Interviewer: The target is a winged helix-turn-helix transcriptional regulator: MADLDRSRNLWPQIADDLRRRLRSGEWAPGERFPGTVALAAEYGTAQATTQKAVVALRAEGWLRLEVGQGNYVTDTPPDGA

The starting antibody Fv is: VH: EVQLQESGAELMKPGASVKISCKATGYTFTDYIMEWIKQRPGHSLEWIGEIYMPSGLTYYNEKVKGKVTFTADASSNTAYMQLSSLTSEDSAVYYCARVNMLKTYWGQGTTLTVSS VL: DIELTQSPATLSVTPGDSVSLSCRASQSISNKLHWYQQKSHESPRLLIKYASKLESGIPSRFSGSGSGTDFTLSINSVETEDFGVYFCQQSFSLQKTFGGGTKLDIK

Folding the sequences together gives this model.
Amino acid sequence: MADLDRSRNLWPQIADDLRRRLRSGEWAPGERFPGTVALAAEYGTAQATTQKAVVALRAEGWLRLEVGQGNYVTDTPPDGA
Amino acid sequence: EVQLQESGAELMKPGASVKISCKATGYTFTDYIMEWIKQRPGHSLEWIGEIYMPSGLTYYNEKVKGKVTFTADASSNTAYMQLSSLTSEDSAVYYCARVNMLKTYWGQGTTLTVSS
Amino acid sequence: DIELTQSPATLSVTPGDSVSLSCRASQSISNKLHWYQQKSHESPRLLIKYASKLESGIPSRFSGSGSGTDFTLSINSVETEDFGVYFCQQSFSLQKTFGGGTKLDIK
Repeated sequence: MADLDRSRNLWPQIADDLRRRLRSGEWAPGERFPGTVALAAEYGTAQATTQKAVVALRAEGWLRLEVGQGNYVTDTPPDGA
Repeated sequence: EVQLQESGAELMKPGASVKISCKATGYTFTDYIMEWIKQRPGHSLEWIGEIYMPSGLTYYNEKVKGKVTFTADASSNTAYMQLSSLTSEDSAVYYCARVNMLKTYWGQGTTLTVSS
Repeated sequence: DIELTQSPATLSVTPGDSVSLSCRASQSISNKLHWYQQKSHESPRLLIKYASKLESGIPSRFSGSGSGTDFTLSINSVETEDFGVYFCQQSFSLQKTFGGGTKLDIK
């Protein structure tokens, strides 16, 4: 878990740590991603903060939302190499 | 094409320090993870740790805390691993690896020999 | 740390034989188990990711199975270029670990 700088906006730091964990292979393509409640507990922050991070990851192509099911790691994550 | 070129073999005495380099080409150096892996003769691979380039944060195997330091120089696309207080148990081949969702590219390995 | 135990330590076979290599984890790691091949004087090469997903460019004679604690790498009809050492590796935890390896030797 990354040490968060709580004197600064938290959601970009959480998003960055989640990008690192995604790149490290913690979740396989197609795997269900943790929900915002679980992530908020993990990072010691509000659910709304983790939701902002998750929305950013979806916008970047890391995650896809399956309505009623939650977020899933995309089969074709962002970047080419 | 992704390529990782490590520095050449090192022959060191116990108690010294050494810095191994890993020059990256063929990808955006600052976007990924660089991992370091140790392999002693007759032993398995050992994960030493990683540096996450976007943040510069480092994560180490608990067994090597205090012995190993990762750094990087974005202007030269080069990652570094420094080993301190060398002993014969540090004699090994050391690999850098760029990791992205387990798609990995490995350096050629740097052989470190520590002998009196 | 999550310990990975590979067996056998050495497996001697003739080209054309089919073989299975075992990796056992000290705790459940779901499907977060990956297989590497290392030939003499070379860097490791990823073969199988997430227990059963074949890496691009790897021949289909390689396959993986298992979940939880027990995992198998299978090679159908071993070819001469397959001789070398095979390692399993887990990414379930940040503290990544490798198995001790299985050496695949020509009989």

Where do they meet?

Designer: Around the target helix carrying Arg20 and Arg23, the loop from Gly25 to Glu31, and the tail near Asp79. All structures and binding outcomes here come from computation rather than measurement. Numbering is sequential along each chain; antibody residues are marked VH or VL, and unmarked ones are the target's.

Interviewer: What verdict would you give VH L57R?

Designer: Neutral; predicted binding is flat. In CDR-H2, leucine grazes Ala2, while arginine hydrogen-bonds to the Asp3 backbone. That brings no clear benefit, so the starting design remains the baseline, the best so far.

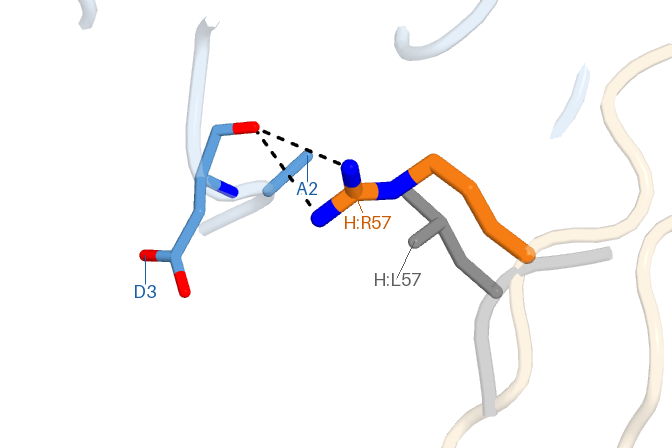
VH L57R near Ala2 and Asp3, with the old side chain gray, the new one orange and target residues blue. These views use one predicted model apiece and draw its polar contacts as dashes; the text follows the consensus of the predictions, so the two can differ.

Interviewer: Does VH F29S improve the fit?

Designer: No, predicted binding worsens. This CDR-H1 phenylalanine has no stable target contact, and serine only brushes Asp79. VH Asp31 gains a salt bridge to Arg23, but VH Tyr32 and VH Asn100 lose their contacts with it, suggesting that the loops shift.

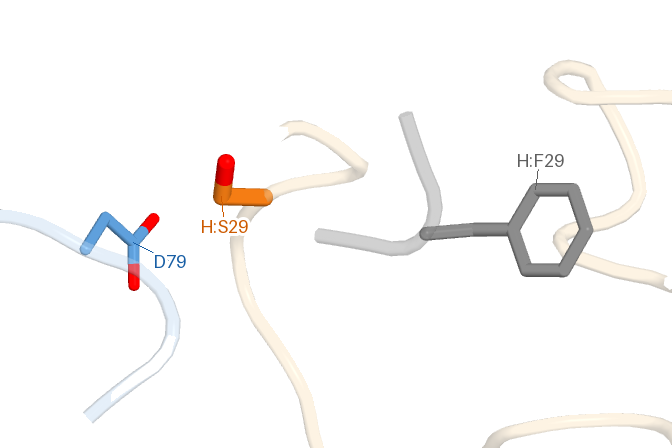
VH F29S near Asp79, with the old binder laid onto the new pose.

Interviewer: Verdict on VL Y50R?

Designer: Detrimental, as modelled. The CDR-L2 tyrosine hydrogen-bonds to the Gly25 backbone and lies against Trp27 and Ala28. Arginine keeps only Ala28, so a ring bearing a hydroxyl seems to suit this loop better.

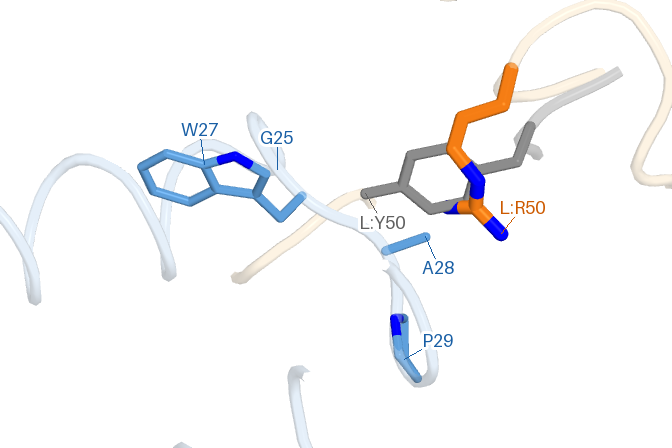
VL Y50R beside Gly25, Trp27 and Ala28.

Interviewer: What's the outcome of VH L57I, M101S and K103Q with VL S91A?

Designer: A large predicted reduction. The mutant has no reliable docking position, so its contacts are unknown. Shortening VH Met101, which nestles against Leu22, Arg23, Pro29, Trp62 and Pro77, is a plausible cause, but four replacements come together.

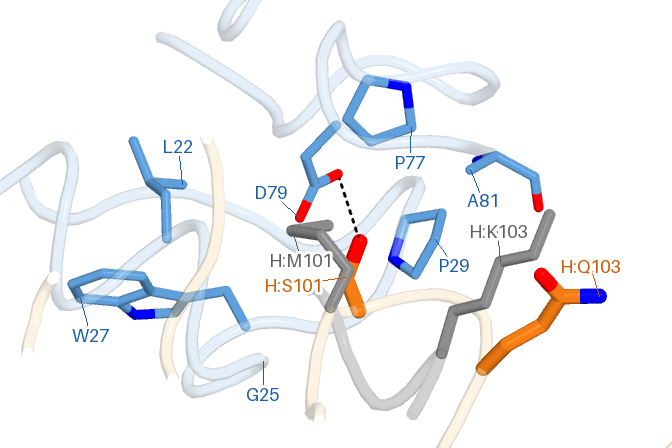
VH M101S and K103Q with Leu22, Pro29, Pro77 and Ala81.

Interviewer: How would you judge VH Y32F, R98S and N100S with VL K53N?

Designer: Unfavourable; computed binding goes down. VH Ser100 keeps asparagine's hydrogen bond to Asp79 but loses the one to Arg23, and VH Phe32 only skims that arginine. A looser hold on Arg23 may outweigh new packing on the target's tail.

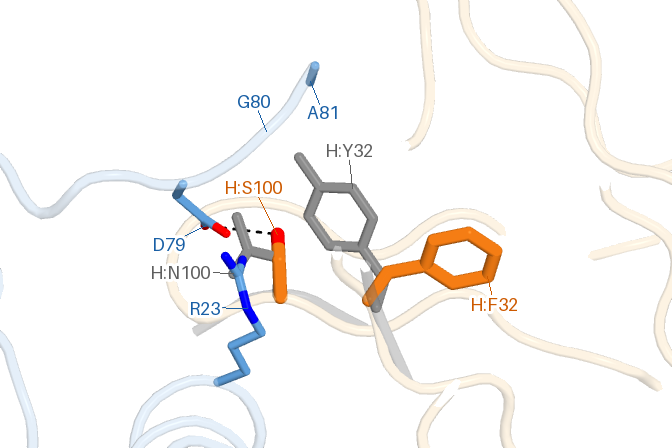
VH N100S and Y32F around Arg23 and Asp79.

Interviewer: Does VH Y52H improve complementarity?

Designer: No, modelled binding worsens. Histidine meets Asp16 and Arg20 as the CDR-H2 tyrosine does. The cost may be indirect, since VH Tyr32 loses its packing with Arg23, and VH Ile33 with Ser24.

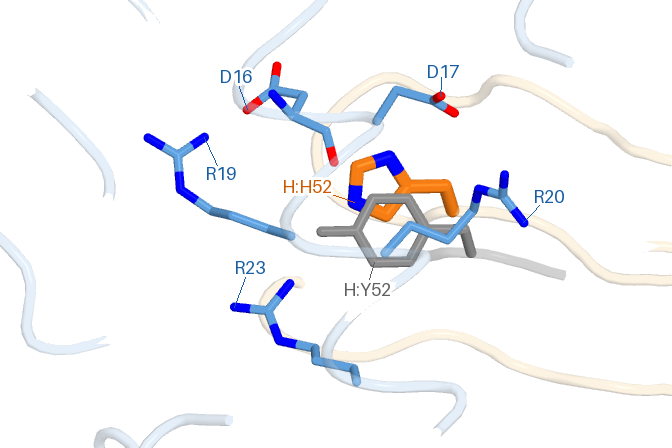
VH Y52H beside Asp16 and Arg20.

Interviewer: Verdict on VH N100D?

Designer: Beneficial, by prediction. In CDR-H3, asparagine's hydrogen bonds to Arg23 and Asp79 give way to a salt bridge with Arg23. Aspartate adds a complementary charge at nearly the same size, which probably explains the gain, although nearby packing also rearranges. This becomes the baseline.

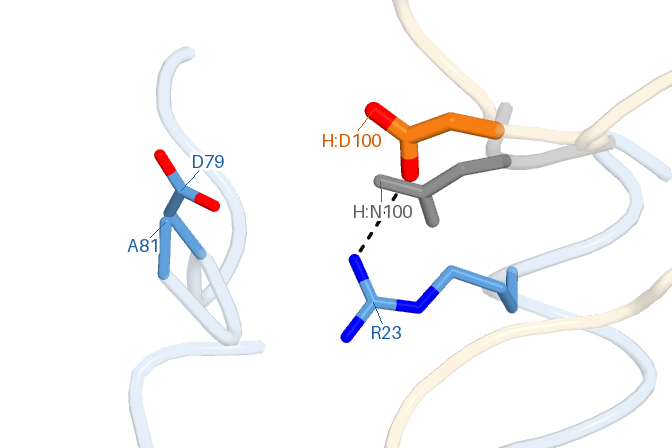
VH N100D with Arg23 and Asp79.

Interviewer: What's the outcome of VH G26L, D31T, D100S and L102Q?

Designer: A large reduction in expected binding. VH Ser100 gives up the Arg23 salt bridge, and VH Gln102 lacks leucine's packing against Pro29 and Pro77. Losing either the charge pair or the nonpolar contact could matter.

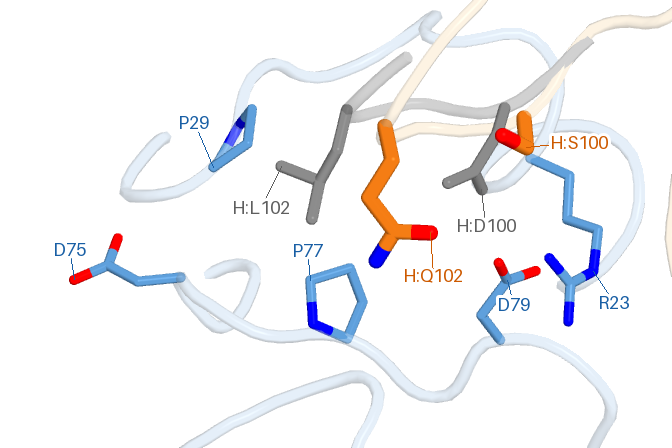
VH L102Q and D100S with Arg23, Pro29 and Pro77.

Interviewer: What verdict would you give VL S91G?

Designer: Favourable; predicted binding goes up. The CDR-L3 serine lightly touches Gly25 and Glu26, and glycine just Glu26. The contacts don't explain the gain, but it carries forward into the baseline.

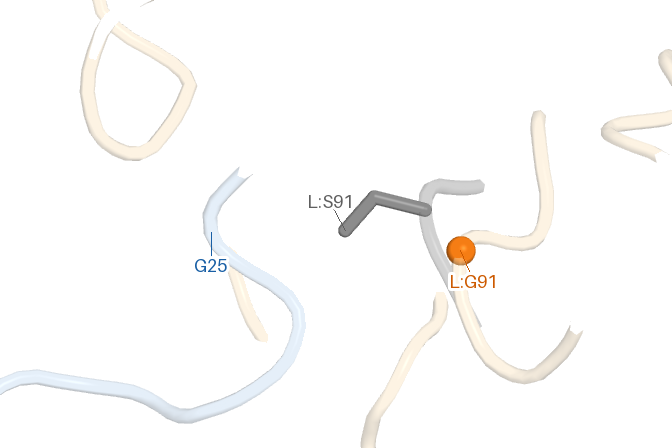
VL S91G near Gly25.

Interviewer: Does VH D100V improve the interface?

Designer: No, computed binding worsens sharply. Valine rests against Asp79 and offers Arg23 no charge, while VH Tyr32 also loses its Arg23 packing. This single replacement strengthens the case for the salt bridge.

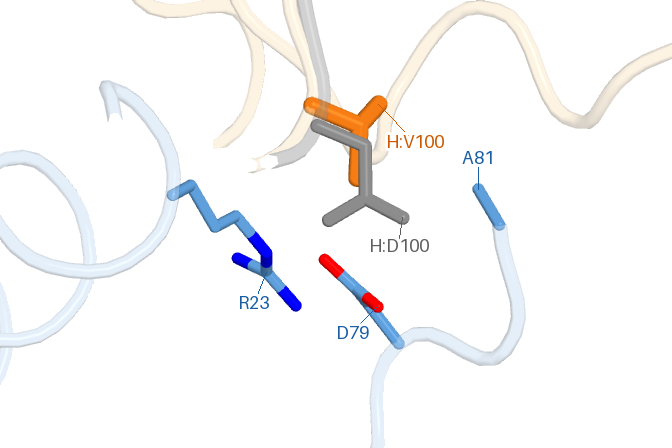
VH D100V with Arg23 and Asp79.

Interviewer: Verdict on VH Y32P, I33V and D100E with VL Y50R?

Designer: Strongly detrimental in the prediction, with no trustworthy placement on the target. Proline could distort CDR-H1, glutamate could be too long, and VL Y50R already fares poorly alone. Their effects can't be separated.

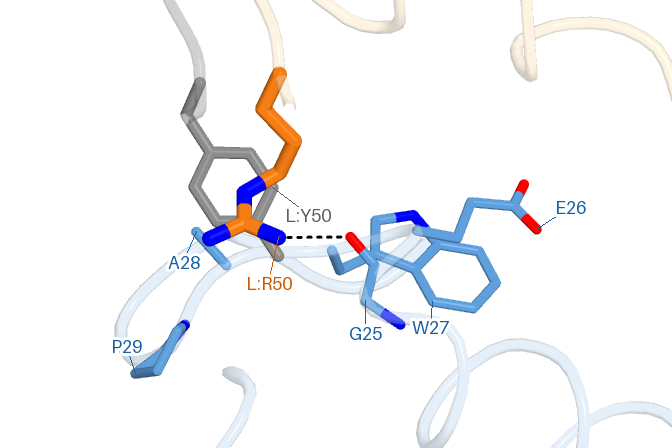
VL Y50R by the target loop from Gly25 to Pro29.

Interviewer: What's the binding outcome of VH K103Q?

Designer: A predicted reduction. Neither side chain holds a steady target contact at this CDR-H3 position, so the interface offers no explanation.

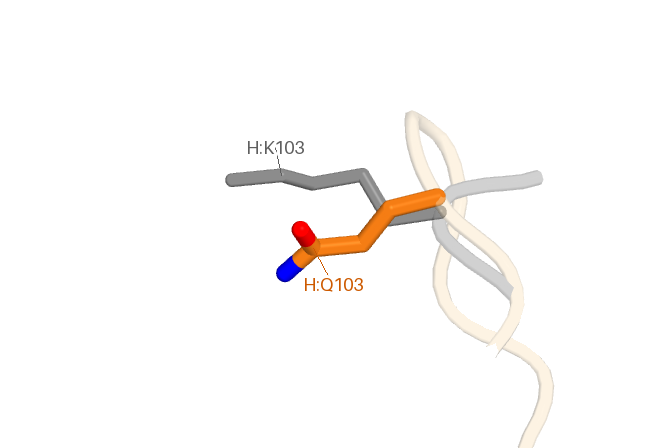
VH K103Q, with no target residue close enough to draw.

Interviewer: How would you judge VH F29S, I33V and L57R with VL L94S?

Designer: Favourable; modelled binding goes up, giving a new baseline. VH Ser29 now hydrogen-bonds to the Gly80 backbone. VH Arg57 reaches the Asp3 backbone and forms a salt bridge with Asp16, and VL Ser94 hydrogen-bonds to Glu26. All three replace nonpolar residues that had little or no target contact. VH Val33 keeps isoleucine's packing with Arg20 and Arg23 but loses Ser24. No single replacement earns the credit, and since VH F29S fared worse alone, context seems to matter.

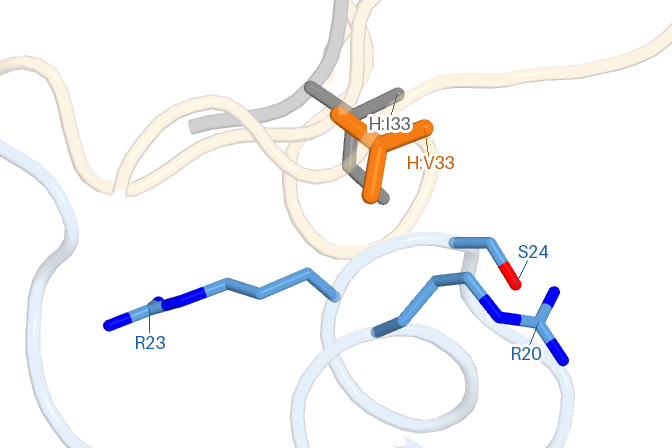
VH I33V beside Arg20, Arg23 and Ser24.

Interviewer: Does reverting with VH R57L improve complementarity?

Designer: No, predicted binding is about unchanged. Leucine gives up the salt bridge and hydrogen bond but lies against Ala2, Asp16, Asp17 and Arg20, while VL gains two hydrogen bonds to the target backbone. These may compensate. Arginine stays.

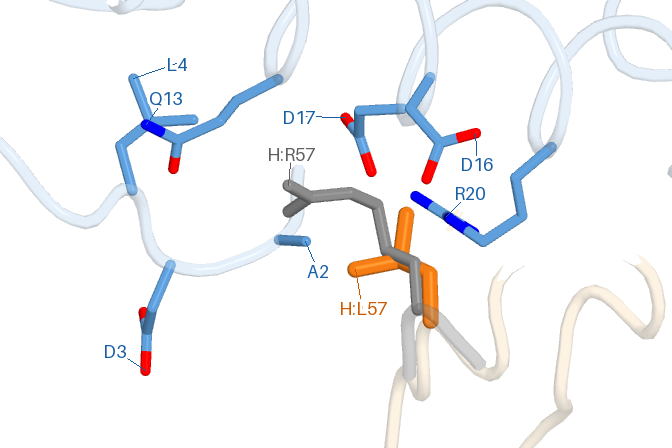
VH R57L among Ala2, Asp3, Asp16 and Asp17.

Interviewer: Verdict on VH Y59F?

Designer: Neutral, as computed. Without the hydroxyl, this CDR-H2 residue loses its hydrogen bond to the Met1 backbone and its packing with Met1 and Ala2, keeping Arg20. Those terminal contacts appear dispensable, though tyrosine stays.

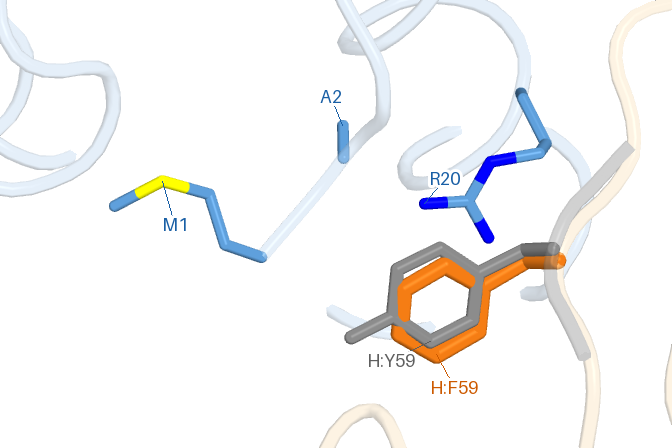
VH Y59F with Met1, Ala2 and Arg20.

Interviewer: What's the outcome of VH S29A, D31E, Y59E and L102K?

Designer: A reduction in predicted binding. VH Glu31 keeps the Arg23 salt bridge and VH Glu59 adds one to Arg20, but VH Ala29 loses the Gly80 hydrogen bond, and VL Ser94 loses its bond to Glu26. An extra charge pair doesn't guarantee a net gain.

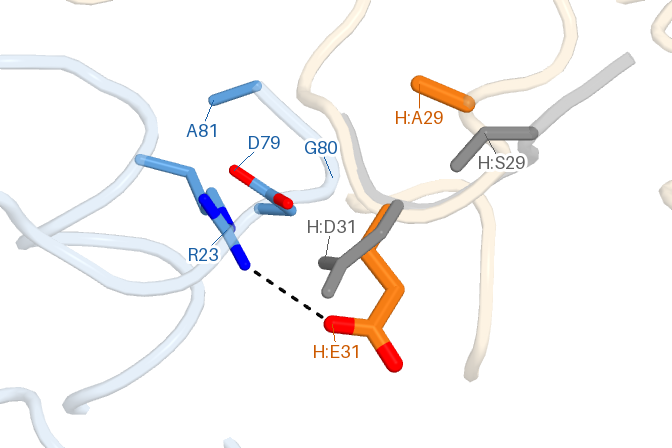
VH D31E and S29A near Arg23 and Gly80.

Interviewer: What verdict would you give VL F92W?

Designer: Neutral; expected binding is flat. Phenylalanine only grazes Glu26 and tryptophan finds no lasting contact, so the larger ring seems to add nothing. The baseline stands.

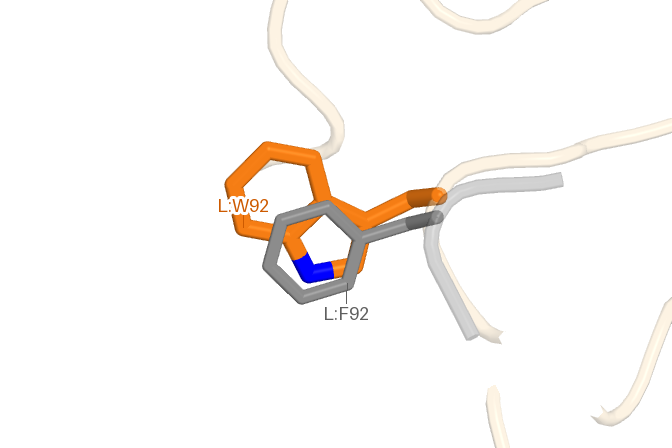
VL F92W, with no target residue close enough to draw.

Interviewer: Do VH Y27F, S29F and E35Y with VL K32Y improve the fit?

Designer: No, predicted binding worsens. VH Tyr35 hydrogen-bonds to Ser24, and VL Tyr32 to Glu31 and the Ala28 backbone. However, lysine's salt bridge to Glu31 and serine's bond to Gly80 disappear. Like charges also approach, VH Glu50 near Glu26 and VL Lys96 near Arg20, which may add repulsion.

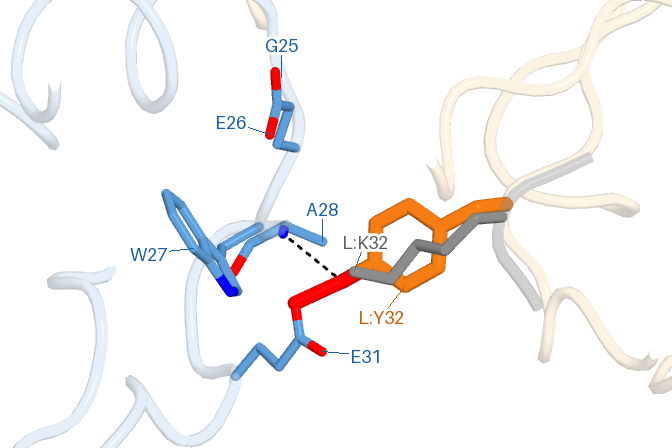
VL K32Y beside Glu26, Trp27, Ala28 and Glu31.

Interviewer: Which design comes out best overall?

Designer: The one carrying VH F29S, I33V, L57R and N100D with VL S91G and L94S. It has a confidently modelled interface and is predicted to bind far better than the start: VH: EVQLQESGAELMKPGASVKISCKATGYTSTDYVMEWIKQRPGHSLEWIGEIYMPSGRTYYNEKVKGKVTFTADASSNTAYMQLSSLTSEDSAVYYCARVDMLKTYWGQGTTLTVSS VL: DIELTQSPATLSVTPGDSVSLSCRASQSISNKLHWYQQKSHESPRLLIKYASKLESGIPSRFSGSGSGTDFTLSINSVETEDFGVYFCQQGFSSQKTFGGGTKLDIK

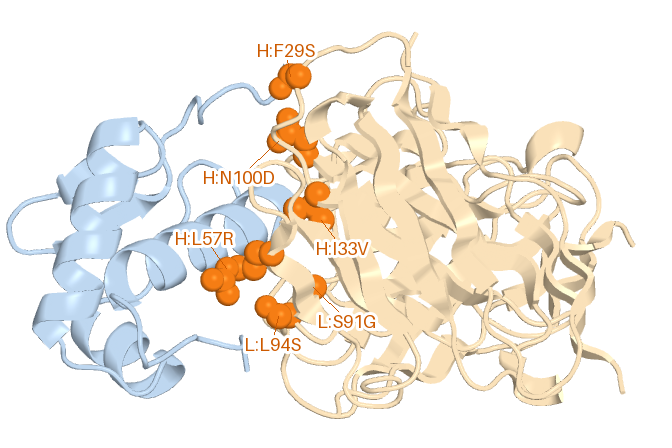
The whole final complex, target pale blue and binder pale orange, with side chains that differ from the start as orange spheres.

Interviewer: What does this target want from a binder?

Designer: The predictions favour acidic side chains facing its helix arginines. The clearest case is VH Asp100 against Arg23, which VH Asp31 also engages; VH Glu50 pairs with Arg20, though it is never varied. Around them, VH Tyr52 and an aliphatic residue at VH 33 cover the helix, while VH Met101 supplies nonpolar contact with Pro29, Trp62 and Pro77.

Along the target loop, they favour VL Tyr50 and a minimal VL Gly91. The support for VH Met101, for VL Lys32 opposite Glu31, and for hydrogen-bonding serines at VH 29 and VL 94 comes only from combined replacements. VH 57, VH 59 and VL 92 tolerate the single replacements tried.

They argue against valine at VH 100, histidine at VH 52, glutamine at VH 103 and arginine at VL 50, and against adding peripheral contacts at the expense of the Arg23 salt bridge from CDR-H3.